Substitutions in a nanobody against HesB

The target is HesB, an Fe-S cluster assembly protein from Nocardioides plantarum. The site is formed by a helix near its N-terminus, the loop that follows, and neighbouring strands and loops. All structures and binding outcomes here come from computational prediction, and none has been measured in an experiment.

Target sequence: MLTLTENASTIVRDITAQPEHTETAGLRIAADGDPSSFTIAPVTGAEPADLVVEQAGATVFLDEGAAEVLDDKILDAAIDDQGRVEFALAHQA

Starting binder, a 116-residue nanobody: EVQLVESGGGQVETGGSLRLSCQASGSVSEIWLMAWFRQRPGKEREFVATILIRSGLTTYGSSVKGRFTISRDNAKSTVYLQMNSLKPEDTAVYYCYALTWTEESWGQGTQVTVSS

Backbone model:
Amino acid sequence: MLTLTENASTIVRDITAQPEHTETAGLRIAADGDPSSFTIAPVTGAEPADLVVEQAGATVFLDEGAAEVLDDKILDAAIDDQGRVEFALAHQA
Amino acid sequence: EVQLVESGGGQVETGGSLRLSCQASGSVSEIWLMAWFRQRPGKEREFVATILIRSGLTTYGSSVKGRFTISRDNAKSTVYLQMNSLKPEDTAVYYCYALTWTEESWGQGTQVTVSS
Repeated sequence: MLTLTENASTIVRDITAQPEHTETAGLRIAADGDPSSFTIAPVTGAEPADLVVEQAGATVFLDEGAAEVLDDKILDAAIDDQGRVEFALAHQA
Repeated sequence: EVQLVESGGGQVETGGSLRLSCQASGSVSEIWLMAWFRQRPGKEREFVATILIRSGLTTYGSSVKGRFTISRDNAKSTVYLQMNSLKPEDTAVYYCYALTWTEESWGQGTQVTVSS
């Protein structure tokens, strides 16, 4: 199962804490049929077949392709040297 | 849409302090990140500090860490930059920055001048 670092959990909670969608919003990671690349974006809710990962109050949605590929990964996030959020995936140690 | 208005810039001697303010208006509930950037004379715009609005998590550029503090007052939709131990190389136009899901917004900038 995908896991999140503390930084990733904090950043995902902040991004997805929208007043009108507080209970349903999450960060969606999708392969969209291409397991070599992913899209990452906040969304107002899961798609019907999404896997839901909840950790430390952060919610991530994975489409079927992403769920399979990311099962053994760690999602990390950080603010880069331009002040922007970057997401990264790493193998669980 | 989000609008950002900076204030608090000015002239100060080396070693002095200033506090910048940035007030957000418009779709402020959509903002999840605010930051300060600066553009020094003849240089590209560079990162100064970031704050996540809900959690309060902060990050600083290496040249200002330990001297500058970013903070927020969510009730006023305002972030601040406390600048201490100012140096001539901190002379720049300071820009406020805000991020929503769909857009980024910049303020007009406020001039900070640190004299020798």

Residues are numbered sequentially along each chain, without an antibody numbering scheme. At the outset, the binder's CDR2 lies against the target's helix around Asp14 and the strand residue Ile79. Binder Trp32 in CDR1 meets target Ile15 and Val85, while binder Trp101 in CDR3 reaches target Gln18, Pro42 and Val43. Each step alters the working design, meaning the best binder so far, and is compared with it. All substitutions are in the binder.

Step 1. R54Y replaces a CDR2 arginine that rests on target Ala17 and makes a backbone hydrogen bond to target Asp14. With R54Y, the predicted association with the target improves. Tyr54 keeps both contacts and also packs against Asp14, while binder Glu30 gains a backbone hydrogen bond to target Gln18 and binder Thr50 loses its packing on target Ile79. The ring may cover the end of the helix better than a flexible, charged chain. R54Y enters the working design.

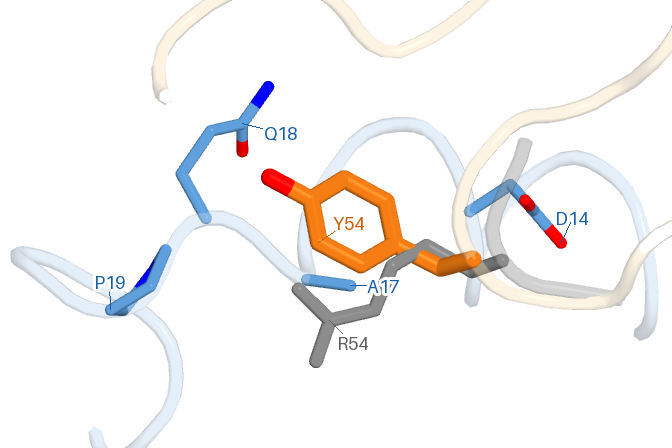
R54Y beside target Asp14, Ala17, Gln18 and Pro19, with the old side chain gray, the new one orange and target residues blue. Each close-up shows one of several predicted models, with close polar atoms joined by dashes; the text goes by what most predictions agree on, which may be fewer bonds.

Step 2. S29Y+L52A changes a CDR1 serine that grazes target Gln18, Pro19 and Glu20, and a CDR2 leucine that lies against target Asp14. With both in place, the binder is predicted to fall far short of the working design. Tyr29 packs on Pro19, and Ala52 still touches Asp14. Losing leucine's nonpolar bulk may be costly, but the two effects cannot be separated. Neither is kept.

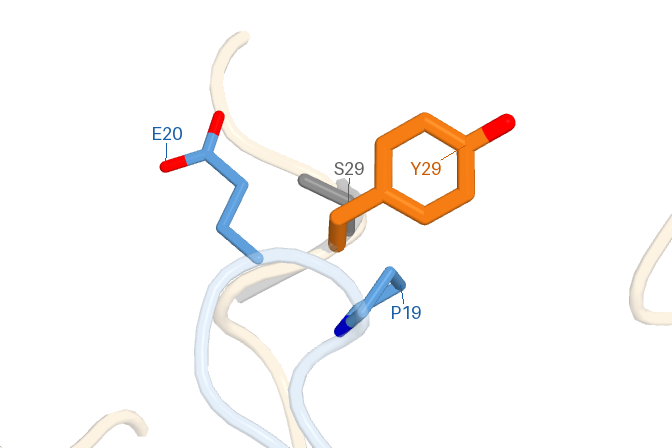
S29Y near target Pro19 and Glu20.

Step 3. T58N alters a CDR2 threonine with no steady target contact. Modelled binding after T58N remains comparable. Asn58 makes no lasting contact either, which probably explains the tolerance. The working design is unchanged.

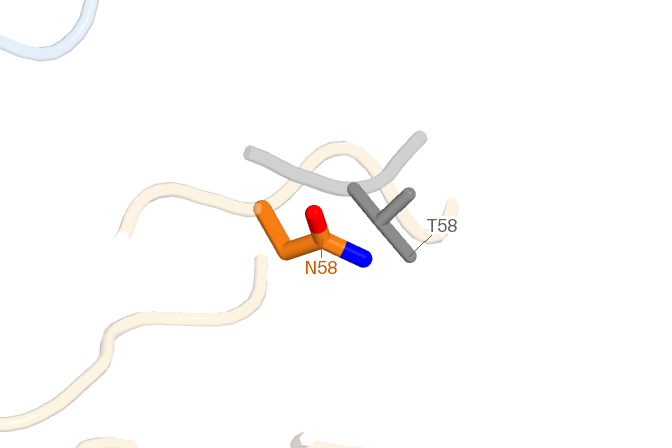
T58N, with no target residue close enough to be drawn.

Step 4. L52M+S55D replaces the leucine resting on target Asp14 and a CDR2 serine that hydrogen-bonds to Asp14 through both backbone and side chain. In their presence, predicted binding is greatly diminished. Met52 contacts target Ile11, Asp14 and Ile79. Asp55 forms a salt bridge with target Arg13, but loses the side-chain hydrogen bond and puts a negative charge beside Asp14. Repulsion is a plausible cause, though methionine may contribute. Both are dropped.

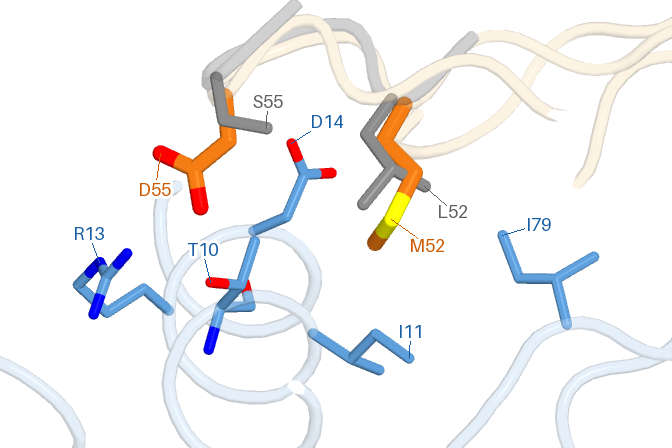
L52M+S55D among target Thr10, Ile11, Arg13, Asp14 and Ile79.

Step 5. T50I changes a CDR2 threonine that only brushes target Ile79 and Gly83. Incorporating T50I is expected to leave affinity about the same. Ile50 packs on both residues, so added nonpolar contact does not necessarily bring a gain. Thr50 stays.

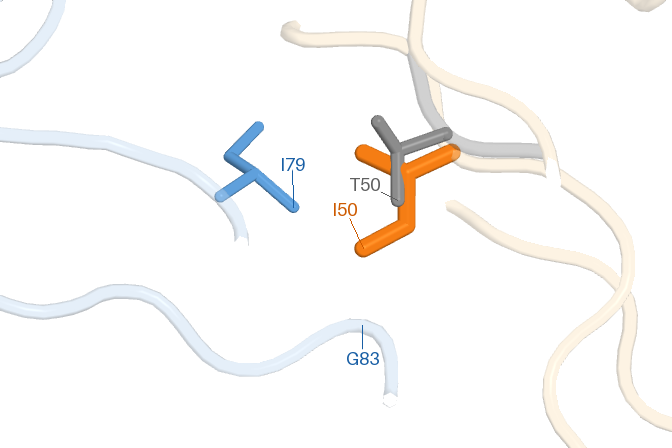
T50I next to target Ile79 and Gly83.

Step 6. W32F+T102E replaces the CDR1 tryptophan lying on target Ile15 and Val85, and a CDR3 threonine without steady contact. With this pair, the modelled association deteriorates. Phe32 retains Ile15 but loses Val85, and Glu102 finds no regular partner. The smaller ring may fail to span this hydrophobic patch, although the added charge could also matter. The pair is set aside.

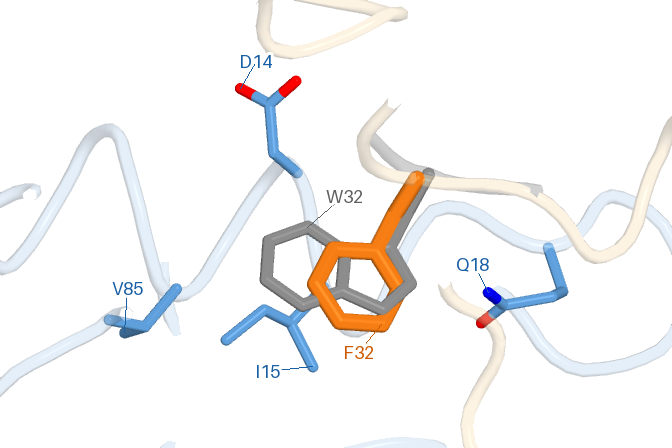
W32F with target Asp14, Ile15, Gln18 and Val85.

Step 7. L33D+L52R changes a CDR1 leucine that skims target Val85 and the CDR2 leucine against target Asp14. With these in place, the binder is predicted to underperform the working design by a wide margin. No reliable bound arrangement emerges, so new contacts cannot be assigned. Two charges in largely nonpolar surroundings may be hard to accommodate. Both leucines remain.

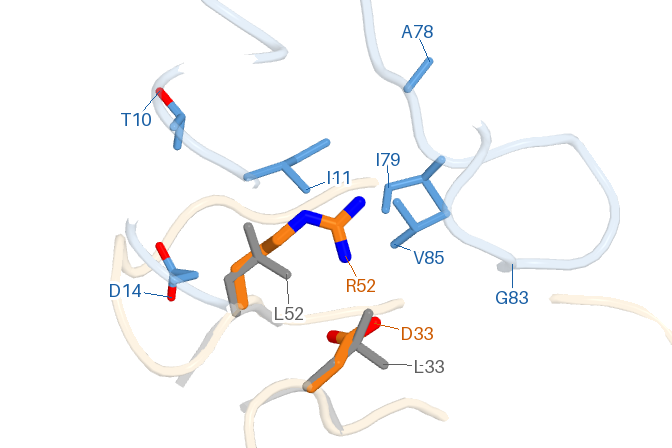
L33D+L52R overlaid on the earlier design's pose, with target residues including Ile11, Asp14, Ile79 and Val85.

Step 8. Y54N replaces the tyrosine that covers target Asp14 and Ala17. Computed binding after Y54N deteriorates sharply. Asn54 touches Asp14 and hydrogen-bonds to its backbone, but no longer packs on Ala17. A short polar side chain probably offers too little nonpolar surface here. Tyr54 is retained.

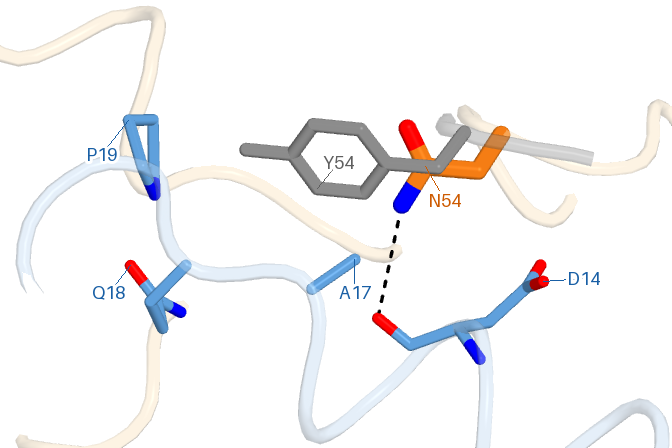
Y54N beside target Asp14, Ala17, Gln18 and Pro19.

Step 9. E30H alters a CDR1 glutamate with a backbone hydrogen bond to target Gln18. In the presence of E30H, predicted binding is essentially unaffected. His30 hydrogen-bonds to target Glu20 instead, perhaps an even exchange. It is not adopted.

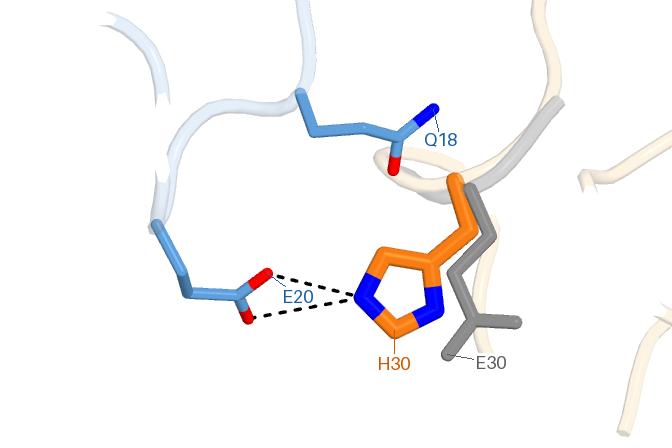
E30H near target Gln18 and Glu20.

Step 10. E30R+T59A changes that same glutamate, bonded to target Gln18, and a CDR2 threonine that packs on target Ile79. Incorporating the pair is predicted to boost affinity. Arg30 keeps the Gln18 bond and adds a salt bridge to target Glu20, while Ala59 still meets Ile79. Elsewhere, binder Ser29 settles on target Pro19, binder Thr50 regains Ile79, and binder Tyr54 hydrogen-bonds to the backbone of target Ala17. Charge complementarity may help, as may a smaller residue beside Ile79, but neither substitution is tested alone. Both join the working design.

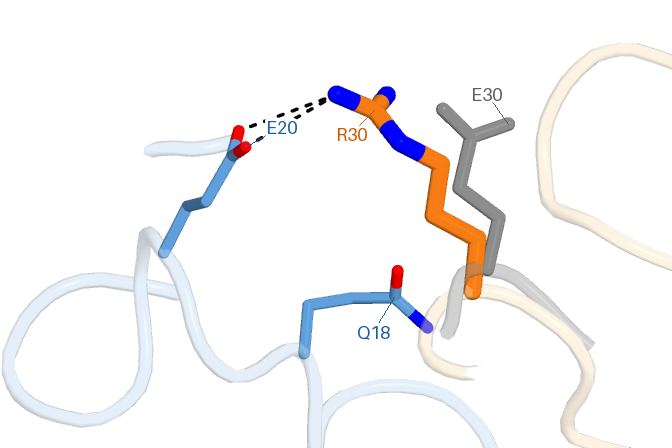
E30R near target Gln18 and Glu20.

Step 11. R30T+L52H replaces the arginine engaging target Gln18 and Glu20, and the leucine that now contacts target Ile11, Asp14 and Ile79. With these substitutions, the predicted association weakens greatly. The model cannot place the binder with confidence. Threonine cannot form the salt bridge, and histidine brings a polar ring between two isoleucines, so either could be responsible. Neither is carried forward.

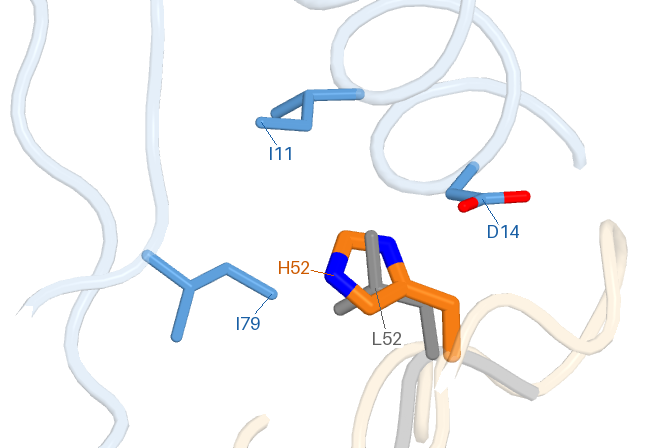
L52H with target Ile11, Asp14 and Ile79.

Step 12. E104Q neutralizes a CDR3 glutamate that has no lasting contact with the target. With E104Q in place, the binder is expected to roughly match the working design. Gln104 also stays unengaged, suggesting that this charge matters little. Binder Tyr54 loses its backbone bond to target Asp14, with no evident cost. Glu104 stays.

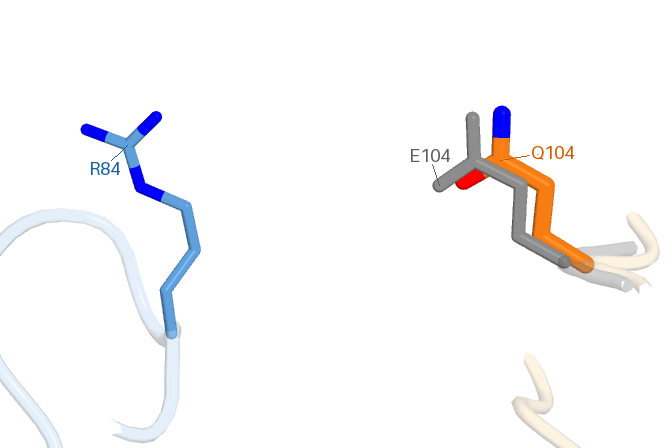
E104Q with target Arg84.

Step 13. A59L+W101F changes the alanine on target Ile79 and the CDR3 tryptophan that hydrogen-bonds to the backbone of target Ile15 and packs against target Gln18, Ala25, Pro42, Val43 and Thr44. Modelled binding after these substitutions is far poorer, and the binder's placement becomes uncertain. Phenylalanine lacks tryptophan's ring NH and some of its surface, while leucine may crowd Ile79. The loss cannot be assigned to either, and both are discarded.

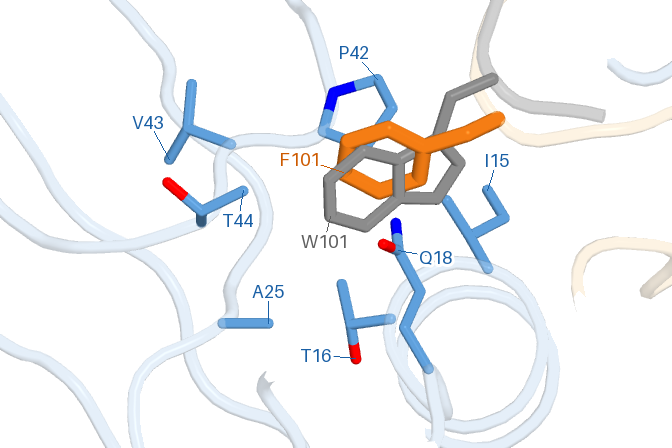
W101F among target residues including Ile15, Gln18, Pro42 and Val43.

Step 14. L52I swaps the leucine on target Ile11, Asp14 and Ile79 for its isomer. In the presence of L52I, predicted binding drops steeply, and no dependable complex is obtained. Size and hydrophobicity are conserved, so shape is the likely issue: isoleucine branches closer to the backbone. Leu52 is retained.

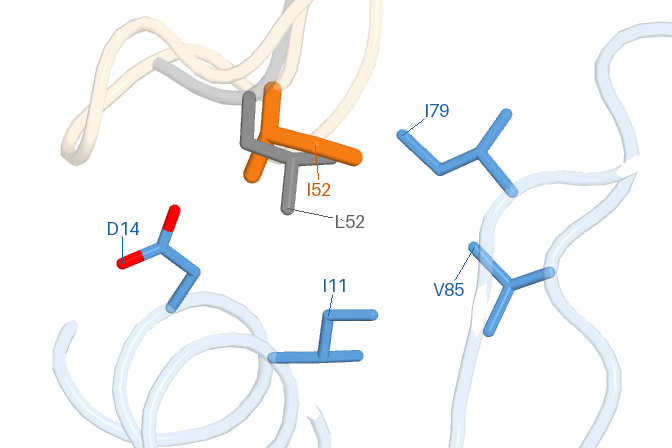
L52I with target Ile11, Asp14, Ile79 and Val85.

Step 15. Y54I+T58N replaces the tyrosine that packs on and hydrogen-bonds to target Asp14 and Ala17, and the threonine with no steady contact. Incorporating both is expected to raise affinity. Ile54 keeps the backbone bond to Asp14 and the packing on Ala17, while Asn58 just grazes target Ile79. T58N alone was neutral in an earlier background, which points to Y54I as the likelier cause. A compact hydrophobic group may suit Ala17, though the contacts themselves show no clear gain. Both enter the working design.

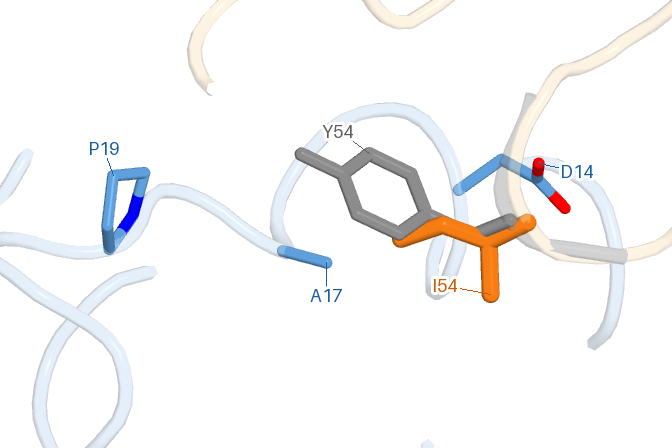
Y54I beside target Asp14, Ala17 and Pro19.

Step 16. S55R replaces the serine whose backbone and hydroxyl both bond to target Asp14. With S55R, the computed association deteriorates severely, leaving no trustworthy binding geometry. Although its charge complements Asp14, arginine is probably too long to reproduce serine's close hydrogen bond, and target Arg13 nearby may repel it. Ser55 stays.

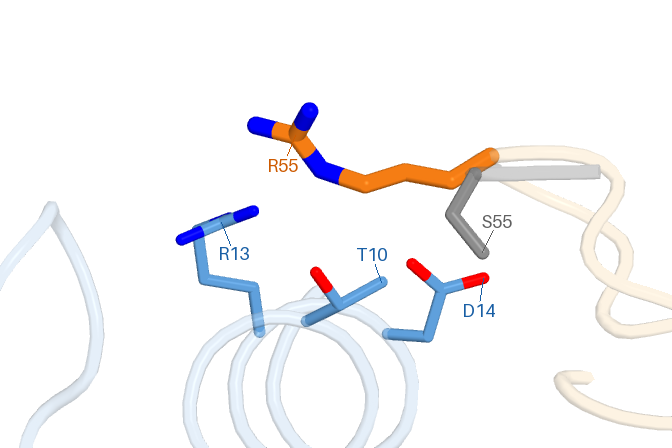
S55R near target Thr10, Arg13 and Asp14.

Step 17. I54S+S55M changes the isoleucine on target Ala17 and the serine bonded to target Asp14. With both in place, the binder is predicted to trail the working design badly. It shifts on the target, and binder Arg30 loses its bond to target Gln18. Met55 packs on target Thr10, Arg13 and Asp14, and both backbone bonds to Asp14 survive. However, the Ala17 packing and the hydroxyl bond at position 55 are gone, and either loss could account for the result. Neither substitution is kept.

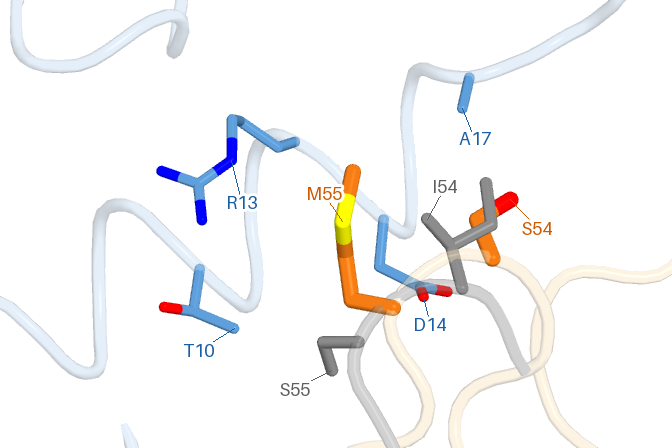
I54S+S55M with target Thr10, Arg13, Asp14 and Ala17.

Step 18. S55I puts a branched, nonpolar residue in place of the serine hydrogen-bonded to target Asp14. Predicted binding after S55I is much weaker, with no well-defined complex. Isoleucine has no hydroxyl to offer Asp14 and may also crowd the helix. Ser55 remains.

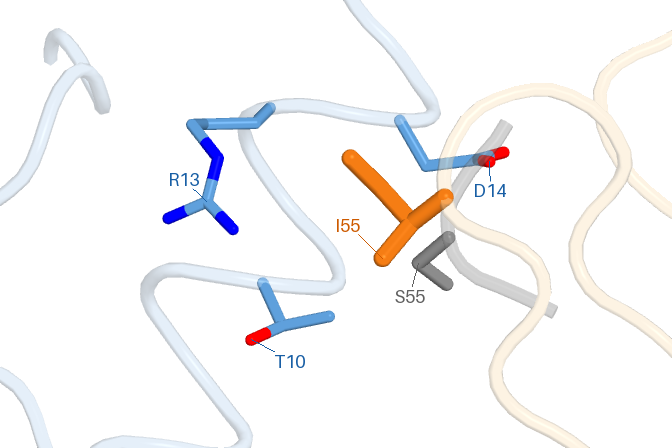
S55I near target Thr10, Arg13 and Asp14.

The best design overall comes from step 15 and carries E30R+R54I+T58N+T59A relative to the start. It is predicted to bind far better than the starting nanobody, and its interface is modelled with confidence.

Final sequence: EVQLVESGGGQVETGGSLRLSCQASGSVSRIWLMAWFRQRPGKEREFVATILIISGLNAYGSSVKGRFTISRDNAKSTVYLQMNSLKPEDTAVYYCYALTWTEESWGQGTQVTVSS

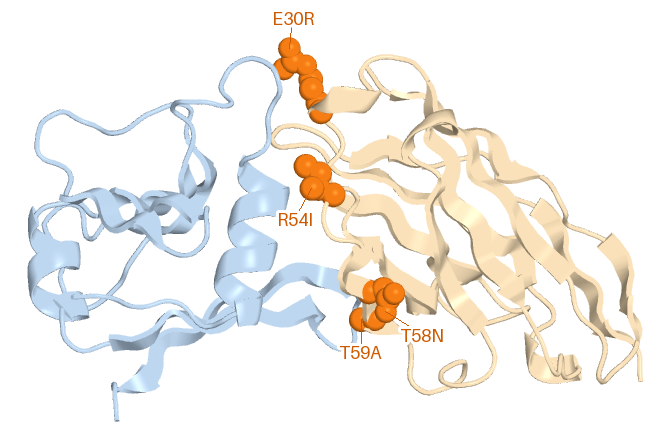
The final complex, with the target pale blue, the binder pale orange and the side chains that differ from the start as orange spheres.

The predictions favor a closely fitted CDR2 against the target's helix. Binder position 52 prefers leucine against target Ile11, Asp14 and Ile79, where even isoleucine fares poorly. Position 55 prefers serine, whose small hydroxyl-bearing side chain bonds to target Asp14. Position 54 is more adaptable, and does best with a hydrophobic side chain that covers target Ala17 while the backbone bonds to Asp14.

Around this core, the models favor keeping binder Trp32 on target Ile15 and Val85, and binder Trp101 on target Pro42 and Val43 with its bond to the Ile15 backbone, though each was changed only in a pair. Binder Arg30 and Ala59 are favored together, but the salt bridge to target Glu20 is not a steady feature of the final model. Framework Phe47 of the binder packs on target Asp81 to Gly83 and is untested, while binder positions 50, 58 and 104 tolerate the substitutions tried. The predictions argue against replacing Leu52, against short polar residues at 54, against bulk or charge at 55, and against shrinking either tryptophan.